Side-chain edits in a minibinder against a Burkholderiales pathogenicity locus protein

The target was a pathogenicity locus protein from Burkholderiales, or possibly one domain of it.

Target sequence: MPDLMSHASSTASPRFADAERRHLLKTPGLGPIVIERLEAAGISSMATLHRLGVETVVCALCTPGTNLAWRNRRNALQQALTSYLHRSGA

Starting minibinder sequence: NAAEMSSEIKKIIIKILKKMAKNLIKMFKDKGDEKNAKLAEIYLKKLEKMEKSGEGSTEAIENFRSPLRLLLWRLEQLQ

Folding the sequences together gives this model.
Amino acid sequence: MPDLMSHASSTASPRFADAERRHLLKTPGLGPIVIERLEAAGISSMATLHRLGVETVVCALCTPGTNLAWRNRRNALQQALTSYLHRSGA
Amino acid sequence: NAAEMSSEIKKIIIKILKKMAKNLIKMFKDKGDEKNAKLAEIYLKKLEKMEKSGEGSTEAIENFRSPLRLLLWRLEQLQ
Repeated sequence: MPDLMSHASSTASPRFADAERRHLLKTPGLGPIVIERLEAAGISSMATLHRLGVETVVCALCTPGTNLAWRNRRNALQQALTSYLHRSGA
Repeated sequence: NAAEMSSEIKKIIIKILKKMAKNLIKMFKDKGDEKNAKLAEIYLKKLEKMEKSGEGSTEAIENFRSPLRLLLWRLEQLQ
């Protein structure tokens, strides 16, 4: 069974795990586009989002004060992160 | 339980912090605040050096958050 070598050589896809993705999508104000932007930037886990902090991520992904949609997404991302940490016991 | 970040996670976090610093530089220059633009540029250069060397510890990388967040706060006071 040589399939393991083939899989091990694949480029890692930086996507949220299904449970984390569903949690993000349940949060009002978060949709697939925001999740795709996080993943495109390399942010594919709630742990990485937590280590960076929401303000860092929002500033990096859009210029402060020039995209009001990201200000609303800052609040939504913070809500999602806070509820995830409470739910996971972290 | 402060686990050391993997090398791959460190690269991602450094890249995100660099993007933040670049945005801050642009915005401070747009507002004519060359002093804070220069500070953000200093942090960008430190991050670039750390990225190139691969030597950043978890603590060193995470310590960039506070000064960059302070610069973001200063920028918001200008707007």

Every structure and every effect on binding described here was computed, not measured.

Round 1 changed the binder's A to K at position 3 and L to Y at position 24, and the variant underperformed the starting design badly in silico. A3, in a loop, had made a backbone hydrogen bond to target R51, while L24, in helix 1, had rested against target C59. The variant could not be placed on the target with any confidence, so neither edit could be singled out. The starting design remained the reference.

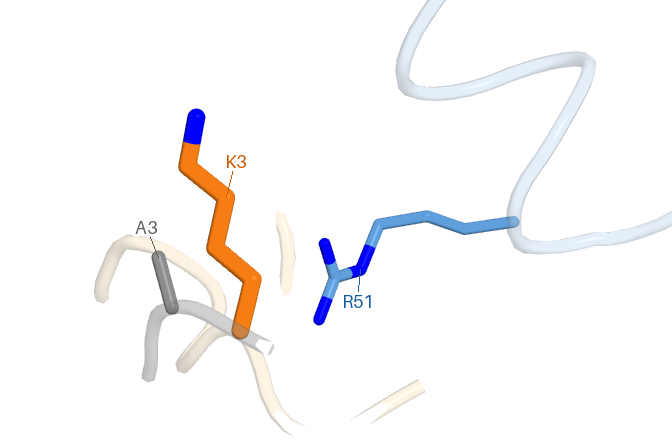
A to K at position 3 near target R51, with the variant laid onto the earlier pose; in close-ups the old side chain is gray, the new one orange and target residues blue. Here and below, any dashes link polar atoms that lie close in one sampled model; the text goes by what most predictions agree on, which may be fewer bonds.

Round 2, R to L at position 69 in helix 3, was predicted to be deleterious. The arginine had only grazed target E55. The leucine met target L61 instead, with the binder in a different pose. Trading a positive charge near a glutamate for a hydrophobic group may have favored a poorer placement.

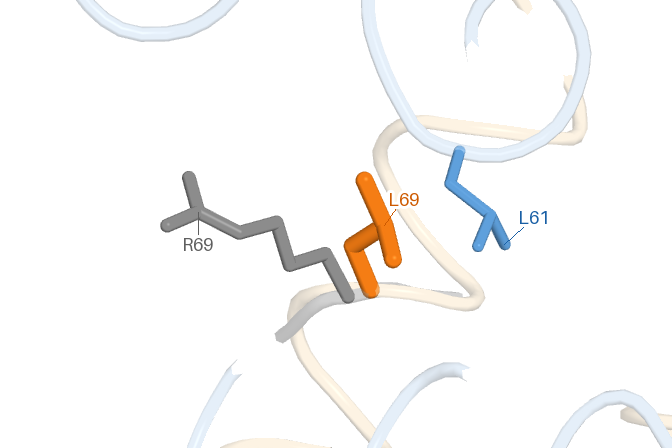
R to L at position 69 with target L61, the old binder laid onto the new pose.

Round 3 combined M to L at position 5 with I to R at position 12 and underperformed the reference in silico. Loop residue 5 still lay against target R51, and helix 1 residue 12 against target G42, but binder I13 lost touch with R51. Either edit could have caused that.

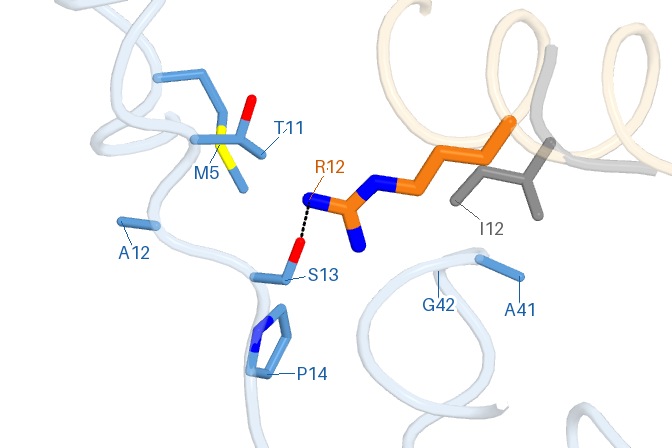
I to R at position 12, with target residues including P14, A41 and G42.

In round 4, I to H at position 13 in helix 1 was predicted to be beneficial. Histidine contacted target R51 and L52, just as isoleucine had, while binder I16 lost its contact with target A41. The contacts did not explain the gain, though a flat, partly polar ring may suit a site shared by an arginine and a leucine. This variant became the reference.

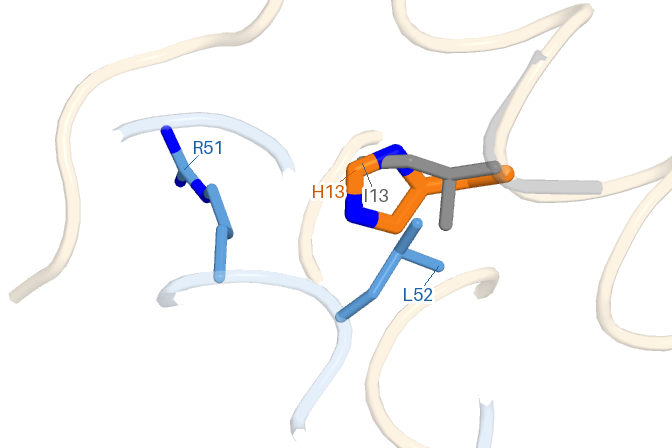
I to H at position 13, with target R51 and L52.

Round 5 paired I to E at position 9 with F to M at position 64, and it outperformed the reference in silico. I9, in helix 1, had just brushed target T48, but E9 made no lasting contact, and neither did either residue at position 64 in helix 3. Elsewhere, binder N23 gained a hydrogen bond to the backbone of target C62, and binder K26 reached target P64. The benefit may have been an indirect change in how helix 1 sat, and could not be assigned to one edit. Both were carried forward in the new reference.

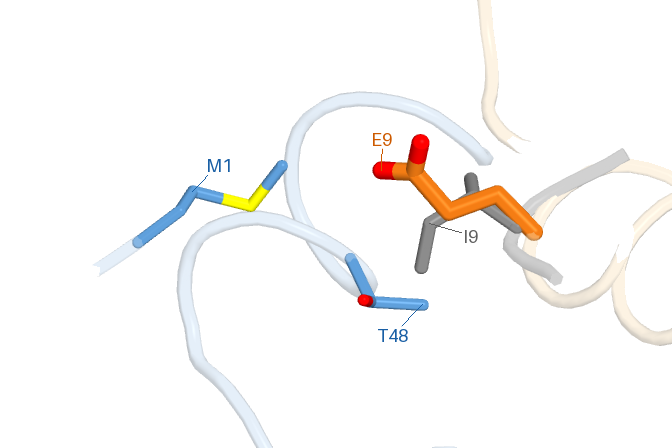
I to E at position 9, with target M1 and T48.

Round 6 brought K to M at position 19 and E to D at position 62, with a neutral predicted effect. In helix 1, methionine lay against target A60 as lysine had. In helix 3, aspartate preserved the salt bridge to target R51 despite its shorter reach. Binder R65 gained contact with target L52 but came close to the like-charged R51, and binder E76 left target W70. Neither edit was kept.

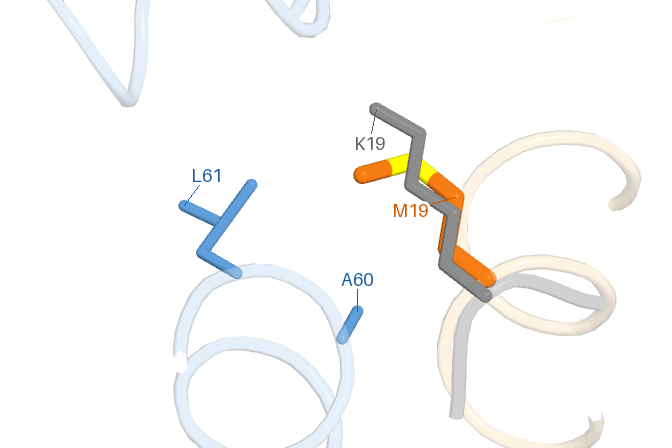
K to M at position 19, with target A60 and L61.

Round 7 made K to M at position 19 alone, and it too was predicted to be neutral. The contact with target A60 persisted, suggesting that it relied on the aliphatic stretch both side chains share. Binder K26 and E76 lost their contacts with target P64 and W70 at no evident cost. The reference was unchanged.

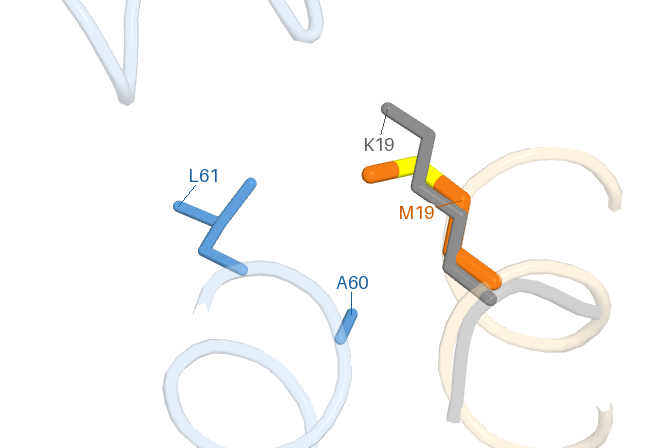
K to M at position 19 on its own, with target A60 and L61.

For round 8, M to V at position 27 and E to W at position 76 together performed about level with the reference in silico. Valine, in helix 1, still touched target P64. Tryptophan, in helix 3, gave up the glutamate's contact with target W70 and its salt bridge to target R74. The N23 and K26 contacts gained in round 5 also went, but binder L72 and L75 reached P64 and binder Q79 reached target T66, perhaps offsetting the losses. The edits were not kept.

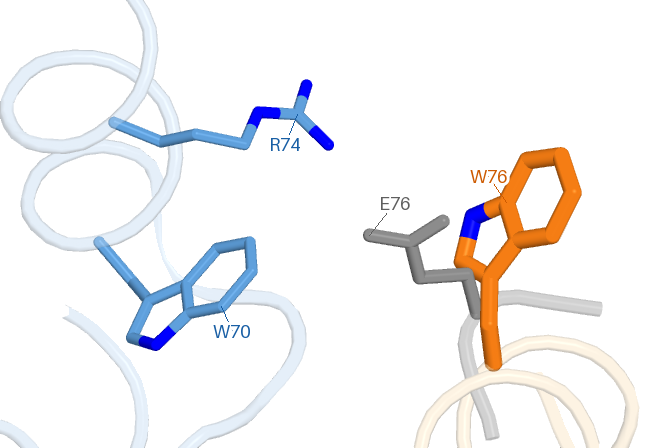
E to W at position 76, with target W70 and R74.

Round 9, E to N at position 9 with I to Y at position 12, was predicted to be strongly deleterious. E9 had made no persistent contact, whereas I12 had sat against target G42. No reliable placement emerged for the variant. A tyrosine ring might be too bulky for that close approach to a glycine, but the edits were not separated.

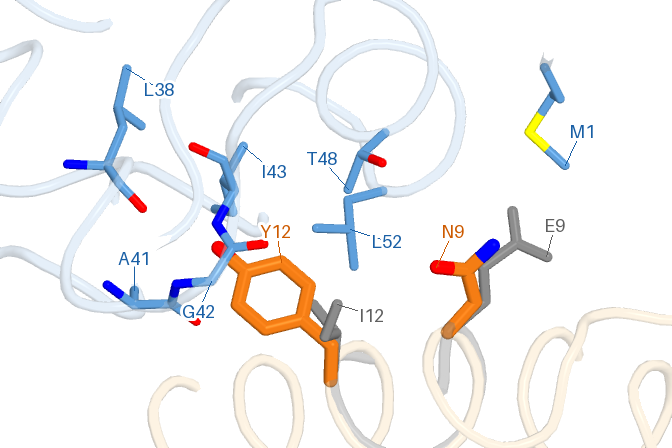
I to Y at position 12 and E to N at position 9, laid onto the earlier pose, with target residues including G42, I43 and T48.

In round 10, N to L at position 23 in helix 1 underperformed by a wide margin in silico. Asparagine had hydrogen bonded to the backbone of target C59, A60 and C62, where a helix gives way to a loop. Leucine, similar in size but unable to form those bonds, leaned on target C59, P64 and W70. Binder I16 gained target T56 and A60, while binder M20, L24 and E76 lost A60, C59 and W70 respectively. The amide probably anchored the helix in a way that hydrophobic contact could not replace.

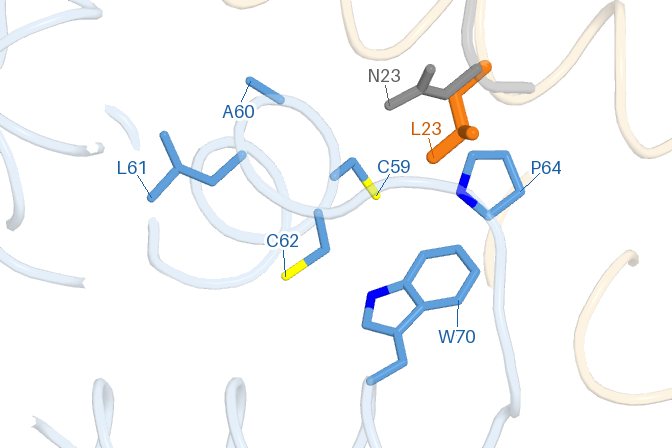
N to L at position 23, with target C59, A60, C62, P64 and W70.

Round 11 introduced E to S at position 62 and L to V at position 72, and the prediction was strongly deleterious. Serine lost the salt bridge to target R51. Valine, further along helix 3, still touched target C59, but binder L24 no longer did, and binder E76 moved near the like-charged target E55. Since aspartate had been tolerated in round 6, losing the charge at 62 was a plausible cause, although the valine may have contributed.

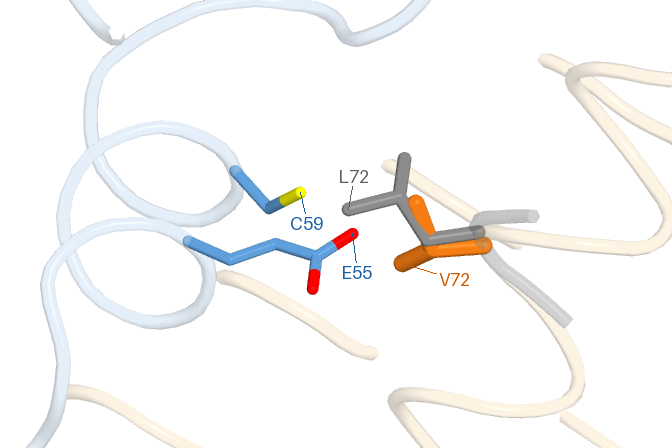
L to V at position 72, with target E55 and C59.

Round 12 tested I to R at position 12 alone, and it heavily underperformed the reference in silico. Arginine kept the contact with target G42 and added a hydrogen bond to its backbone, and binder R65 gained target L52. Further along helix 1, N23 lost target C62 and K26 lost target P64. The new bond evidently did not compensate, which suggested that this site preferred a compact nonpolar side chain.

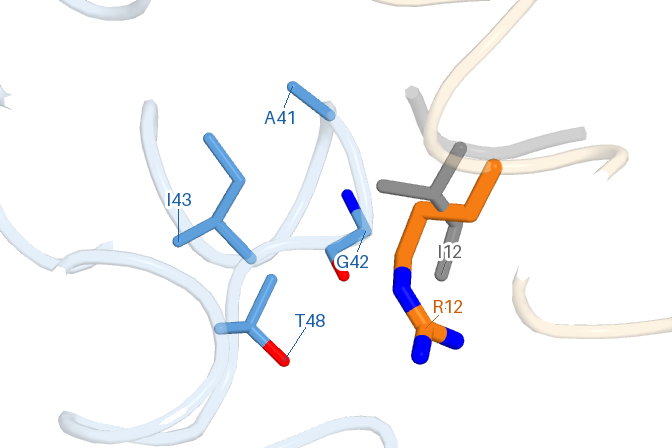
I to R at position 12, with target A41, G42, I43 and T48.

Round 13 changed M to I at position 5 and M to L at position 20, a pair predicted to be highly deleterious. Isoleucine stayed against target R51. M20, in helix 1, had spanned target T56, C59 and A60, and leucine no longer reached T56. Binder A3, L24 and K26 lost their contacts with R51, C59 and P64, and binder E76 approached target E55. Branched side chains may have fitted less well than flexible methionine at either position.

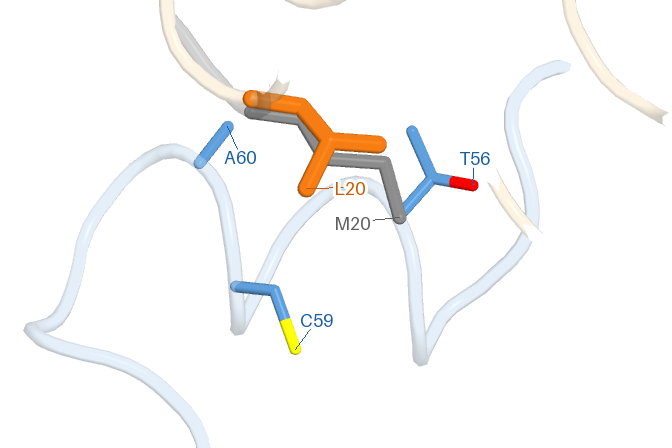
M to L at position 20, with target T56, C59 and A60.

With A to H at position 3 and L to T at position 72, round 14 underperformed in silico. Histidine retained the hydrogen bond to target R51, which needed only the binder's backbone, and threonine still touched target C59. Binder L75 gained target P64, but N23 lost its bond to target C62, K26 left P64, and E76 again neared target E55. A smaller, more polar residue may have covered C59 less well, though its effect was not isolated.

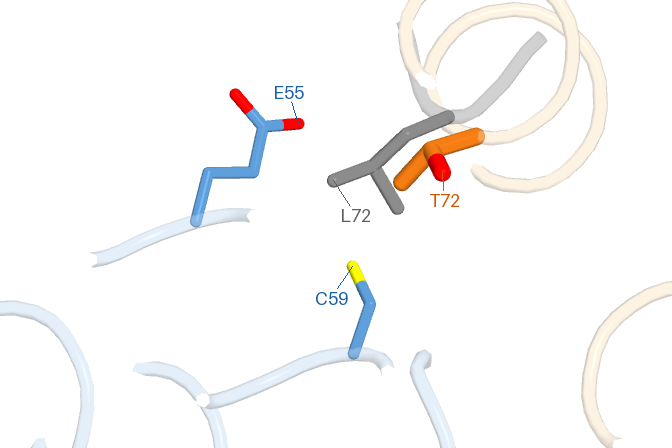
L to T at position 72, with target E55 and C59.

Round 15, R to Q at position 65 with L to M at position 72, was predicted to be deleterious. Glutamine, in helix 3, kept the arginine's hydrogen bond to the backbone of target R51, touched target L52 and bonded to target T56. Methionine reached target E55 as well as C59, and binder R69 formed hydrogen bonds to T56 and the backbone of L52. These additions did not account for the decline. One visible liability was binder E76 sitting near E55 once more.

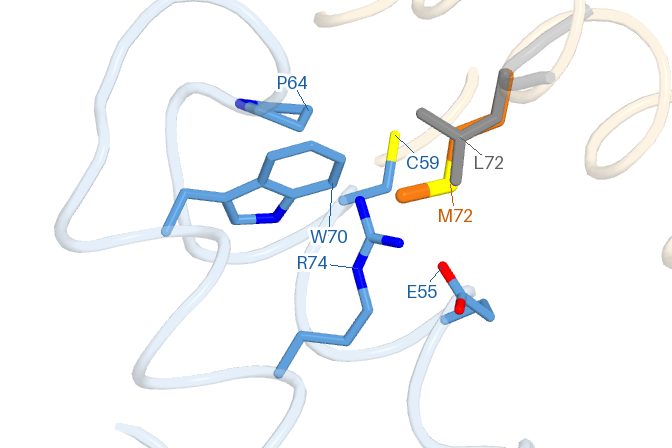
L to M at position 72, with target E55, C59, P64, W70 and R74.

In round 16, T to D at position 58 and R to Y at position 65 underperformed the reference in silico. T58, in helix 3, had skimmed target R51, and aspartate made no stable contact despite its complementary charge. Tyrosine lay against target L52 and T56 but gave up the hydrogen bond to R51. Binder R69 bonded to L52 and T56 again, while binder E62 lost its salt bridge and K26 left target P64. Weaker polar attachment around R51 was a possible explanation.

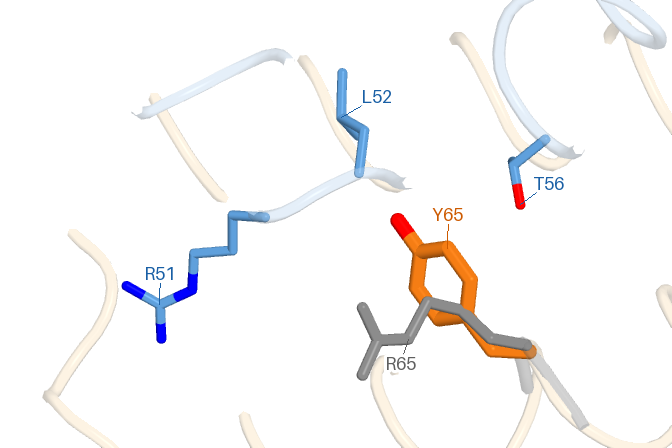
R to Y at position 65, with target R51, L52 and T56.

Round 17 made a single edit, I to L at position 16 in helix 1, and it was predicted to be severely deleterious. Leucine kept the contacts with target I43 and L52 and added target A60, so the contacts offered no explanation. The two residues are isomers, which suggested that this hydrophobic patch was sensitive to where the side chain branches.

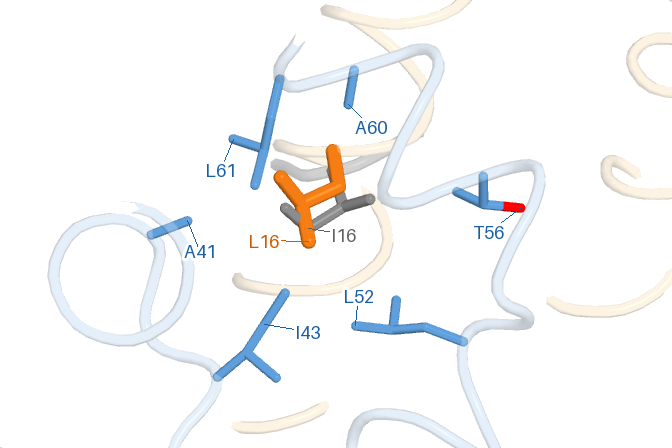
I to L at position 16, with target I43, L52, A60 and their neighbors.

Round 18 combined K to Y at position 15 with T to W at position 58, and the variant underperformed in silico. K15, in helix 1, had lightly touched target A40 and A41. Tyrosine settled against A41, while tryptophan found no lasting partner. Binder R65 gained a hydrogen bond to the backbone of target L52, but binder A3 lost its bond to target R51. The added aromatic bulk apparently bought too little, and neither edit was kept.

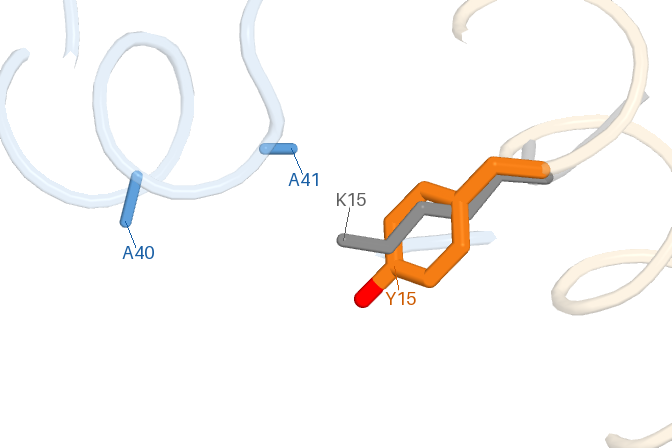
K to Y at position 15, with target A40 and A41.

The best design overall was the reference from round 5, carrying I to E at position 9, I to H at position 13 and F to M at position 64. It far outperformed the starting design in silico, with a confidently predicted interface.

Final minibinder sequence: NAAEMSSEEKKIHIKILKKMAKNLIKMFKDKGDEKNAKLAEIYLKKLEKMEKSGEGSTEAIENMRSPLRLLLWRLEQLQ

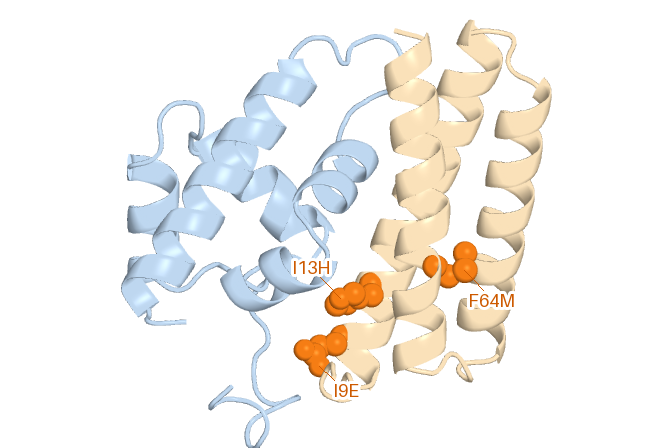
The final complex, with the target pale blue, the binder pale orange and side chains that differ from the start as orange spheres.

For this target, the predictions favored a helix 1 with closely fitted nonpolar side chains: I12 against target G42, I16 against target I43 and L52, and M20 and L24 around target C59. They also favored histidine at binder position 13, beside target R51 and L52, and asparagine at 23 to bond with the backbone of target C59, A60 and C62. Single edits supported positions 12, 13, 16 and 23, while the case for 20 and 24 rested on paired edits.

On helix 3, the predictions favored an acidic residue at 62 for target R51, arginine at 65 for the R51 backbone, arginine at 69, which formed a salt bridge with target E55 in the final model, and leucine at 72 against C59. Of these, only 69 was edited alone. Binder positions 19, 27 and 76 appeared more tolerant.

The predictions argued against arginine at 12, against leucine at 16, 23 or 69, and more tentatively against arrangements that lost the salt bridge to R51 or brought binder E76 near target E55. Extra contacts alone were a poor guide, since several variants gained them and still underperformed in silico.